The target was a DUF2493 domain-containing protein. Its binding site combined a largely helical hydrophobic patch with charged side chains on the surrounding helices and loops.

Target sequence: MPIRVLITGDREWACLGIAEAVVTRLVARYGPGVVIVHGGAKGVDLSFELAAREQELATEVHEADWEKHGRKAGPLSSQEMVDLGAELAIVVHRNLVGSRVTKDCVRRCLEAGIPVWLIDSEEVKPRQVTKL

The starting design was a 65-residue minibinder: ETSEERIERTARRLIRTFKPLKAYAEEMGNPDLFDPERIEALFDDLSKGFSPEEREALRKLLEQQ

Here is the predicted structure of the unmutated complex.
């Protein structure tokens, strides 16, 4: 099984520079076979998709199916990603505590025992999140 | 690196995202992933720290593409 890294974060934060730095570090630690897993959202998810493509990494996209599941689509997508397992999750958000969808995804990761690392600034200084 | 070199490098970096971004938007069936708002967001991200004059130079260079 390839190493899977789950990405979640702010839909309004275009952060290609952060994503490139993180992806470079992930490749250095896990090798070029690492898979970037995300929900297909704008902002953070899109930034990591582009960064992964720059380094020719595989991505795994779990877009919410609103037509099939209505307002449960977001939570179902997050849980689908978590249920498949991940080596770690990286959350990129300046206000995780005040977010709803991102915080929900992080809660699911923590409940599944997936280590969660928060990046909340351009300095790219990950900080482990153990509880919300 | 001169200001002109940085502006040209940033323009090339941004332009290099257009084809992958368009391809991804098509793969996902979501044209909103490749629209003016997305391009502007990438512009803002990659040009942070530029002066207003440098940003204008960057925009002019991109318009020539």
């Amino acid at each position: 099984m390839p190493i899977r890294v789950l990405i979640t974060g702010d839909r309004e934060w275009a952060c290609l520079g952060i994503a490139e730095a993180v992806v470079t570090r992930l490749v250095a630690r896990y090798g070029p076979g690492v898979v970037i897993v995300h929900g297909g959202a704008k902002g953070v998810d899109l930034s990591f998709e582009l960064a992964a493509r720059e380094q020719e990494l595989a991505t795994e996209v779990h877009e919410a199916d609103w037509e099939k599941h209505g307002r449960k689509a977001g939570p179902l997508s997050s849980q689908e990603m978590v249920d498949l397992g991940a080596e770690l999750a990286i959350v990129v958000h300046r206000n995780l505590v005040g977010s709803r969808v991102t915080k929900d995804c992080v809660r699911r990761c923590l409940e599944a025992g997936i280590p969660v690392w928060l990046i909340d600034s351009e300095e790219v200084k990950p900080r482990q999140v153990t509880k919300l | 690196e001169t200001s002109e070199e940085r502006i040209e490098r940033t323009a090339r970096r941004l332009i290099r995202t257009f084809k992958p971004l368009k391809a991804y938007a098509e793969e996902m069936g979501n044209p909103d992933l490749f629209d003016p708002e997305r391009i502007e967001a990438l512009f803002d991200d990659l040009s942070k720290g530029f002066s207003p004059e440098e940003r204008e130079a960057l925009r002019k260079l991109l318009e020539q593409q």

Binder Leu21, Tyr24 and Leu42 covered the patch around target Leu46 and Leu50, while binder Arg13, Glu27 and Lys48 formed salt bridges with target Glu20, Arg53 and Glu122, respectively. All structures and binding changes described here were computational predictions, not laboratory observations. Each candidate was made from, and compared with, the best design so far, called the reference.

## Candidate 1

Y24I/N30D was expected to weaken the complex greatly. Binder Tyr24, on helix 1, had rested against target Leu46, Glu49 and Arg53, and loop residue Asn30 had grazed target Glu63. No reliable pose emerged, but isoleucine may have covered less surface than the ring, and aspartate may have repelled Glu63.

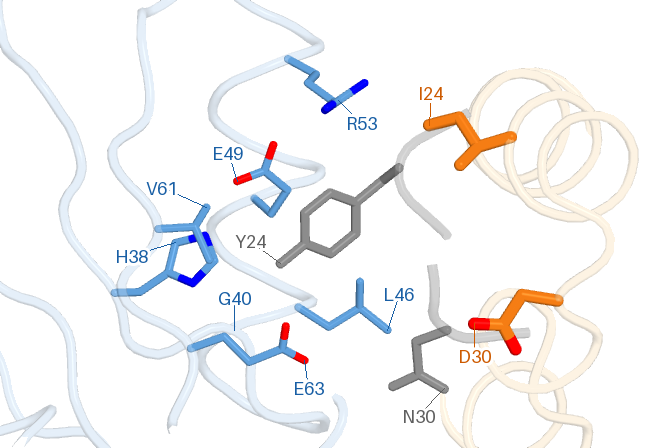
Y24I/N30D is overlaid on the earlier pose near target Leu46, Glu49, Arg53 and Glu63, with old side chains gray, new ones orange and target residues blue. These views use one predicted model apiece and draw its polar contacts as dashes; the text goes by what most predictions agree on, which may be fewer bonds.

## Candidate 2

Introduced into the reference, D32K/D45I produced a large predicted loss in binding, with no dependable pose. Binder Asp45, on helix 2, had hydrogen-bonded to the backbone of target Leu16, which an isoleucine side chain cannot do. The new loop lysine may also have repelled target Lys42.

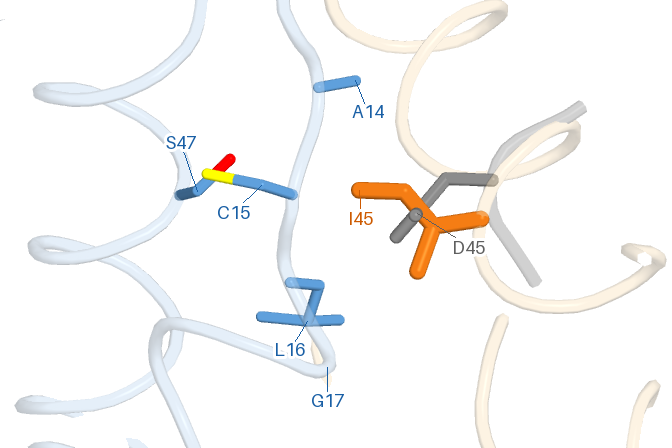
D45I is overlaid on the earlier pose beside target Ala14, Cys15 and Leu16.

## Candidate 3

Per the model, A23Q/D45N probably lowered affinity sharply, and the binder's placement became uncertain. Binder Ala23 had only skimmed target Arg53, whereas Asp45 had nestled against target Ala14 and Cys15. Asparagine preserves aspartate's shape, so the charge may have mattered, although the accompanying glutamine could also have been responsible.

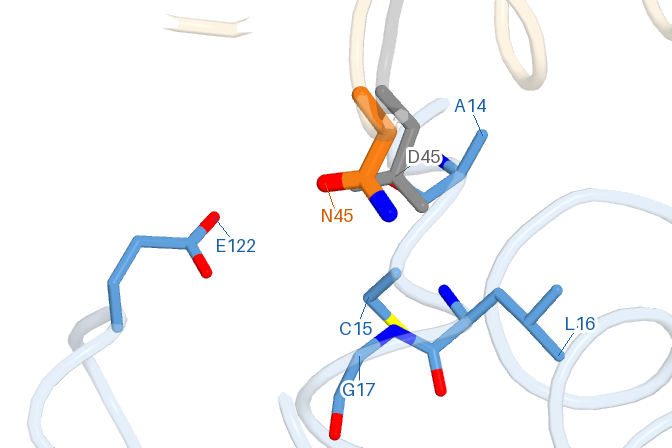
D45N is overlaid on the earlier pose near target Ala14, Cys15, Leu16 and Glu122.

## Candidate 4

Judged against the reference, R13H/L42S/L46Y conferred much weaker predicted binding, without a trustworthy pose. Histidine was unlikely to preserve binder Arg13's salt bridge to target Glu20, and small, polar serine could hardly replace binder Leu42 against target Leu50. Binder Leu46 had made only glancing contact with target Leu16.

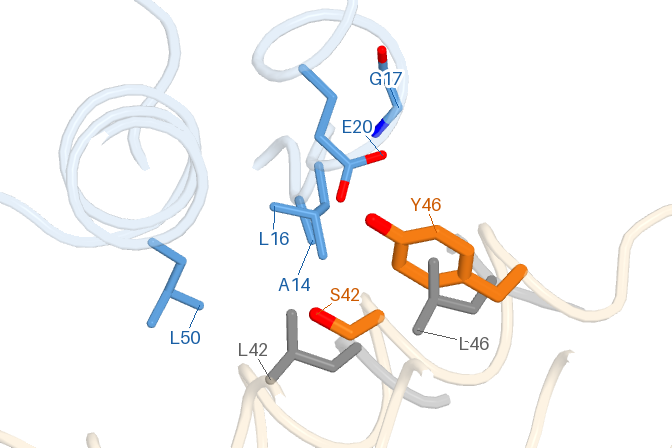
L42S/L46Y is overlaid on the earlier pose near target Leu16, Glu20 and Leu50.

## Candidate 5

With L46K/K48F, the binder appeared in the model to bind far less tightly and could not be placed reliably. Binder Lys48, in a loop, had paired with target Glu122, a salt bridge unavailable to phenylalanine. The new Lys46 may also have put charge beside hydrophobic target Leu16.

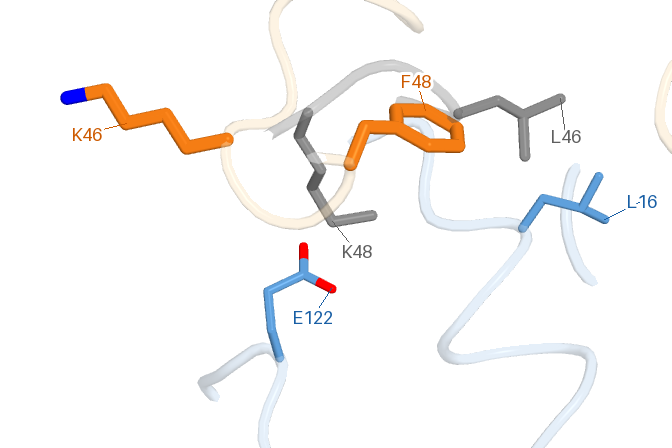
L46K/K48F is overlaid on the earlier pose beside target Leu16 and Glu122.

## Candidate 6

T17M/A23Y/Y24A was expected to destabilize the complex severely, and no clear pose remained. Binder Thr17 and Ala23 had hardly engaged the target, so losing the well-packed Tyr24 ring was a plausible cause. Crowding by the two larger side chains could not be excluded.

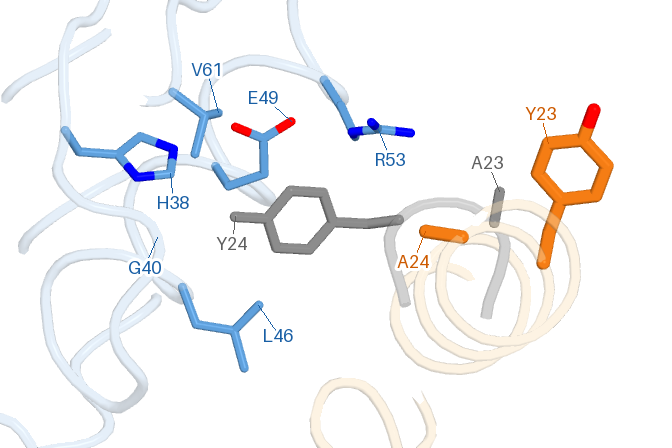
A23Y/Y24A is overlaid on the earlier pose near target Leu46, Glu49 and Arg53.

## Candidate 7

Placed in the reference, T17F/Y24K produced a steep fall in computed binding and left the pose unresolved. Binder Thr17 had brushed target Leu16 and Leu50. Lysine at binder position 24 replaced a flat ring with a flexible, positive side chain, probably a poor neighbor for target Arg53.

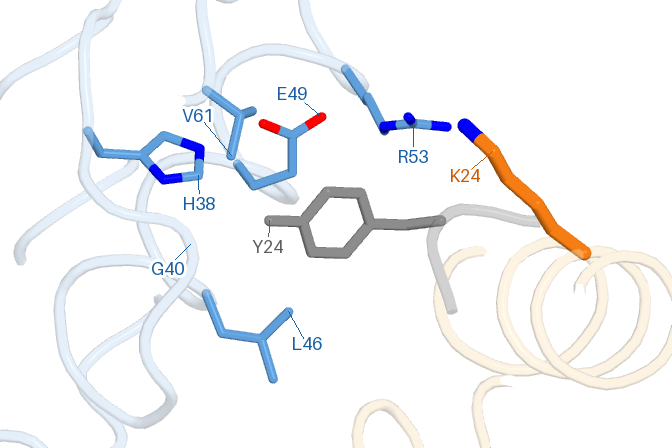
Y24K is overlaid on the earlier pose near target Leu46, Glu49 and Arg53.

## Candidate 8

According to the model, D32E/L42Y probably boosted affinity greatly, and this candidate became the reference. Where binder Leu42 had leaned only on target Leu50, Tyr42 also reached target Ala14, Leu16 and Leu46. It hydrogen-bonded to target Ser47 and to the backbones of Gly43 and Ser47. Tyrosine seemed to suit this spot by offering a ring to the hydrophobic side chains and a hydroxyl to the polar groups among them.

In the binder's loop, Glu32, one carbon longer than aspartate, turned a marginal contact with target Lys42 into a salt bridge. Either mutation, or both, could have driven the gain.

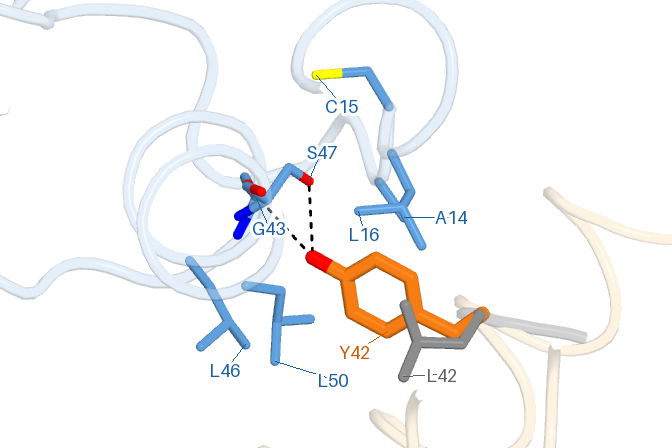
L42Y is shown among target Ala14, Leu16, Gly43, Leu46, Ser47 and Leu50.

## Candidate 9

Compared with the new reference, L21V/K48Y conferred greatly diminished predicted binding and an uncertain pose. Binder Leu21 had sat against target Leu46 and Leu50, which the shorter valine might reach less well. Tyrosine also lacked the charge that had paired binder Lys48 with target Glu122.

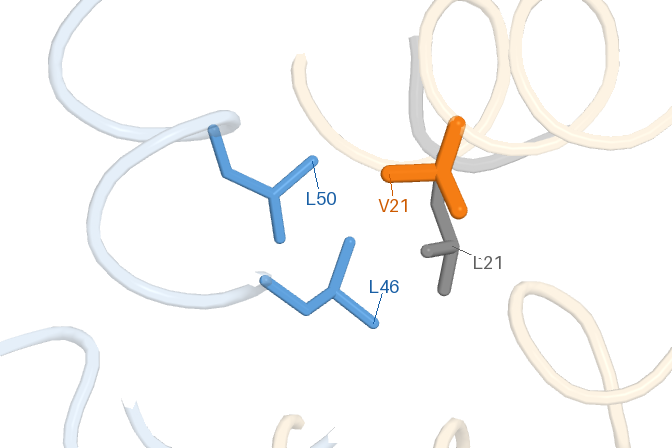
L21V is shown beside target Leu46 and Leu50.

## Candidate 10

With Y24F/M28Q/L46Q, the modelled binder appeared to hold the target far less tightly. Binder Phe24 retained target Glu49 and Arg53 and traded target Leu46 for Val61. The glutamines gave up the packing of binder Met28 against target Glu63 and binder Leu46 against target Leu16. Elsewhere, binder Tyr42 and Lys48 lost packing against target Leu46 and Glu122, respectively. The polar replacements may have loosened the wider interface.

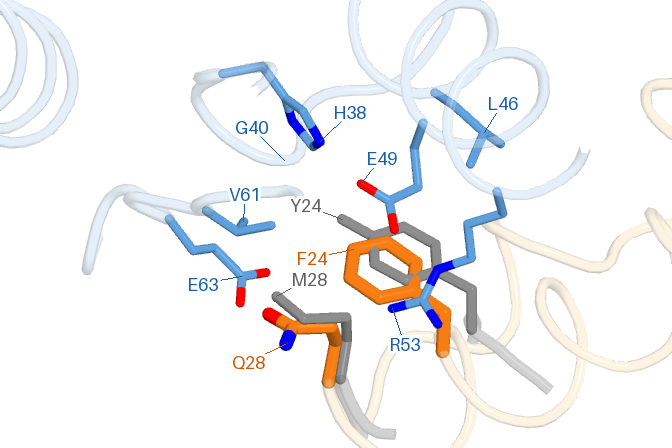
Y24F/M28Q is shown near target Glu49, Arg53, Val61 and Glu63.

## Candidate 11

P20Y/L21A was expected to leave the complex about as stable as before, so the reference stayed. Binder Tyr20 settled against target Arg53 and Glu54, where proline had contributed little, while Ala21 kept target Leu50 but lost target Leu46. Binder Arg16 gained a salt bridge to target Glu54, and Asp45 a hydrogen bond to target Gly17's backbone, but binder Arg38 and Tyr42 lost contacts. Gains and losses plausibly cancelled.

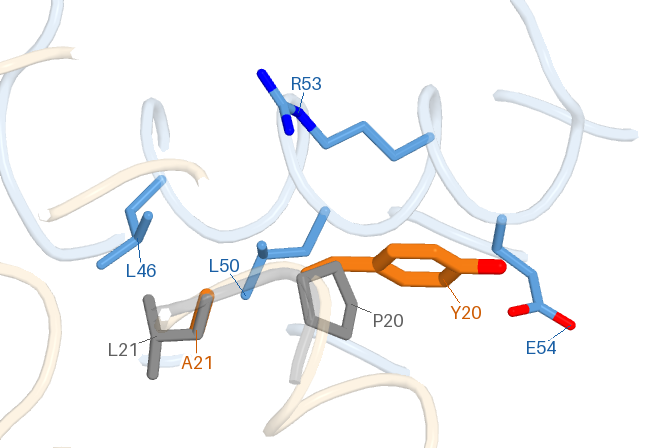
P20Y/L21A is shown with target Leu46, Leu50, Arg53 and Glu54.

## Candidate 12

Introduced into the reference, A23T/E27K/E32D produced a major loss in predicted binding, with no convincing pose. Binder Ala23 had been peripheral, but Glu27 and Glu32 had paired with target Arg53 and Lys42. Reversing the first charge and shortening the second side chain probably compromised those salt bridges.

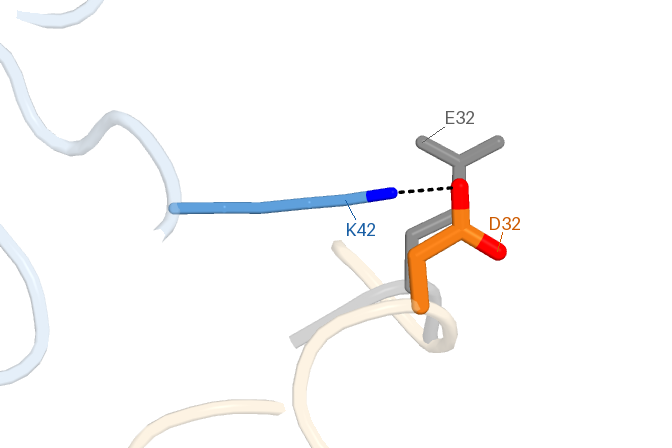
E32D is shown beside target Lys42.

## Candidate 13

Per the model, E32W/Y42F/D45W probably cut affinity drastically, leaving the binding geometry unclear. Phenylalanine lacked the hydroxyl that binder Tyr42 had offered target Gly43 and Ser47. Bulky tryptophans replaced the acids that had engaged target Lys42 and the Leu16 backbone, so the hydroxyl's own value could not be separated out.

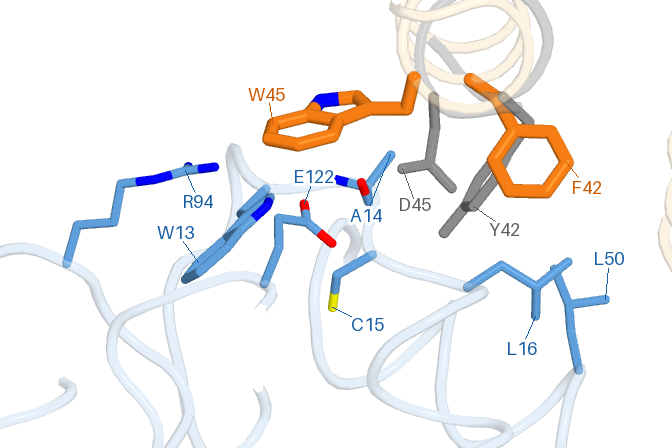
Y42F/D45W is overlaid on the earlier pose near target Ala14, Leu16, Leu50 and Glu122.

## Candidate 14

Judged against the reference, R13Q/E32Y/R38Y conferred much poorer computed binding. Binder Gln13 reduced the salt bridge with target Glu20 to a hydrogen bond, and Tyr32 scarcely reached target Lys42. Yet binder Tyr38 removed a like charge near Lys42 and bonded to target Gly43's backbone, as Tyr42 ceased to. Binder Asp35 also picked up a salt bridge to Lys42. These mixed changes did not explain so large a drop.

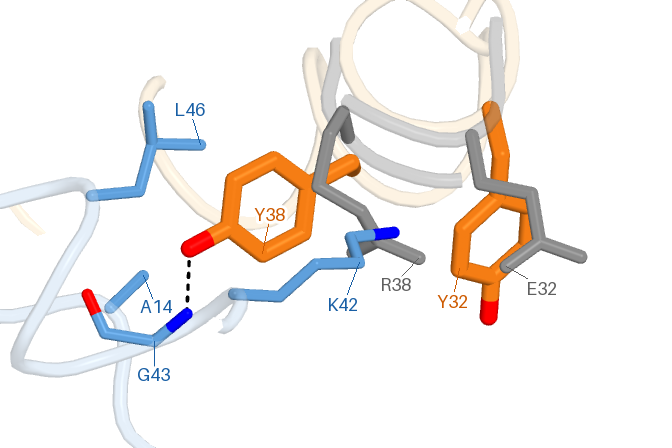
E32Y/R38Y is shown with target Lys42, Gly43 and Leu46.

## Candidate 15

With A23E/L33M/D45E, the binder appeared to bind much more weakly in the prediction. Binder positions 23 and 33 stayed marginal, while the longer Glu45 bonded to the backbone of target Gly17 as well as Leu16. However, binder Glu32 lost its salt bridge to target Lys42, and binder Leu46 and Lys48 lost packing. A local gain may have come at the expense of the overall fit.

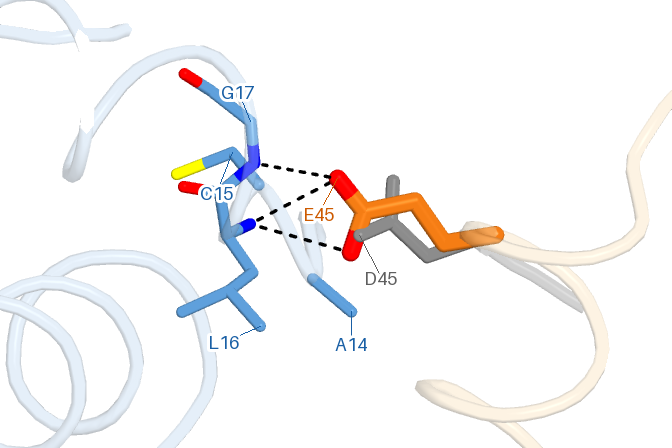
D45E is shown beside target Ala14, Cys15, Leu16 and Gly17.

## Candidate 16

L21E/E27D/M28R was expected to weaken the complex greatly, and it yielded no credible pose. Glutamate at binder position 21 would have faced target Leu46 and Leu50, where burying a charge was probably costly. The other mutations shortened the acid paired with target Arg53 and replaced the methionine resting on target Glu63.

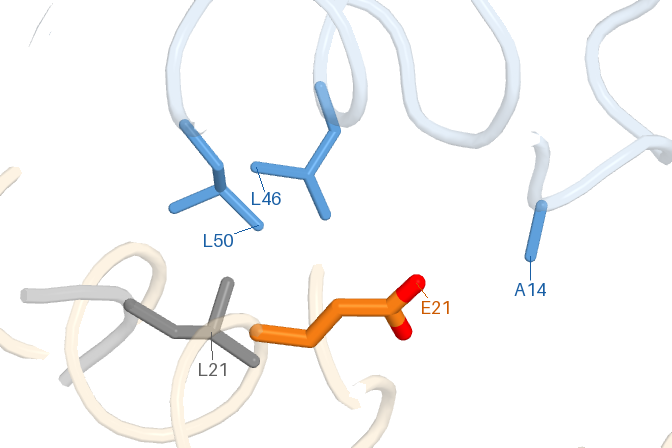
L21E is shown near target Ala14, Leu46 and Leu50.

## Candidate 17

Introduced into the reference, R13T/Y24F/L33F produced a gain in predicted binding and was carried forward. Binder Leu33 had only grazed the target, whereas Phe33 pressed against target Lys42 and Leu46. Binder Phe24 kept the tyrosine's partners and added target Val61, and binder Thr17 settled onto target Leu50. Binder Thr13 surrendered the salt bridge to target Glu20, suggesting that better packing could outweigh that pairing. Y24F had also been part of candidate 10, so it did not guarantee improvement.

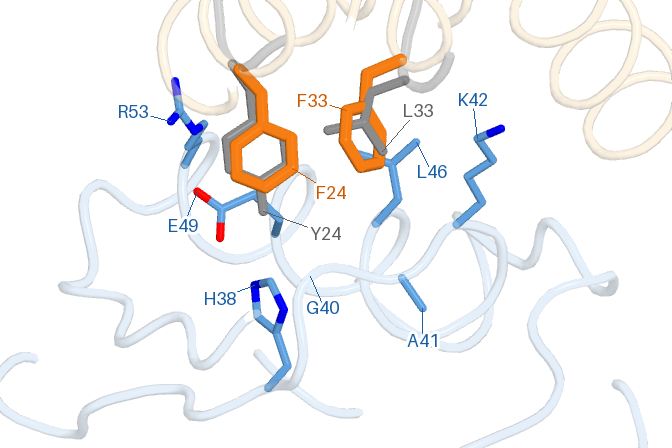
Y24F/L33F is shown with target Lys42, Leu46, Glu49 and Arg53.

## Candidate 18

In the model, T17A/F24I probably lowered affinity steeply, and the pose became unreliable. Binder Thr17 had contacted target Leu50, while Phe24 had spanned target Leu46, Glu49, Arg53 and Val61. Both replacements were smaller and presumably left parts of this surface uncovered.

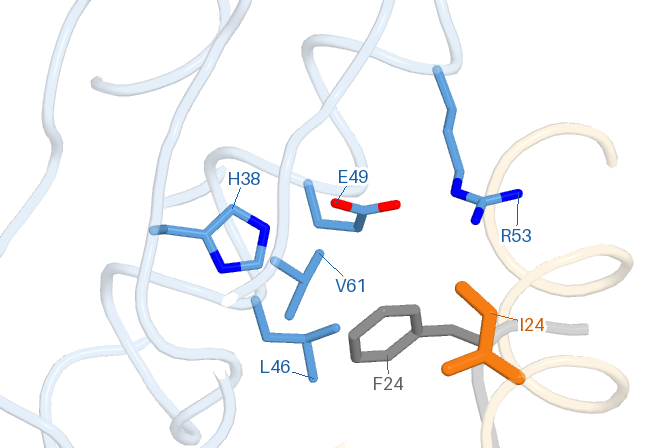
F24I is shown among target Leu46, Glu49, Arg53 and Val61.

## What the predictions favored

The best design was candidate 17, which carried R13T/Y24F/D32E/L33F/L42Y relative to the start. It was predicted to bind far better than the starting design, with a confidently modelled interface.

Final sequence: ETSEERIERTARTLIRTFKPLKAFAEEMGNPEFFDPERIEAYFDDLSKGFSPEEREALRKLLEQQ

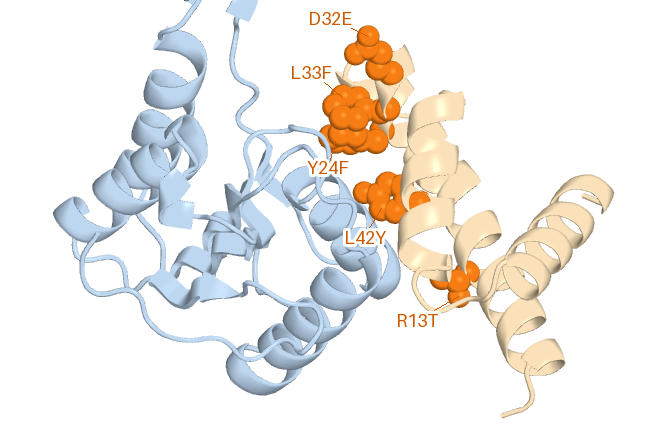
The final complex is shown with the target pale blue, the binder pale orange and side chains that differ from the start as orange spheres.

Because every candidate combined mutations, preferences at single positions remained inferences. The predictions favored an aromatic and hydrophobic center over target Leu16, Leu46 and Leu50. Binder Tyr42 supplied both packing and hydrogen bonds, alongside an aromatic ring at position 24 and phenylalanine at 33, with support from binder Thr17, Leu21, Met28 and Leu46.

Around that center, they favored binder glutamates at 27 and 32 facing target Arg53 and Lys42, lysine at 48 facing target Glu122, and aspartate at 45 against the backbone of target Leu16. Binder Arg16 also paired with target Glu54, while the salt bridge to target Glu20 appeared dispensable.

The changes to avoid, as far as the predictions showed, were removing the ring at binder position 24, replacing Asp45 even conservatively, stripping the charges at 27, 32 or 48, and putting charged or small polar side chains against the target's leucines.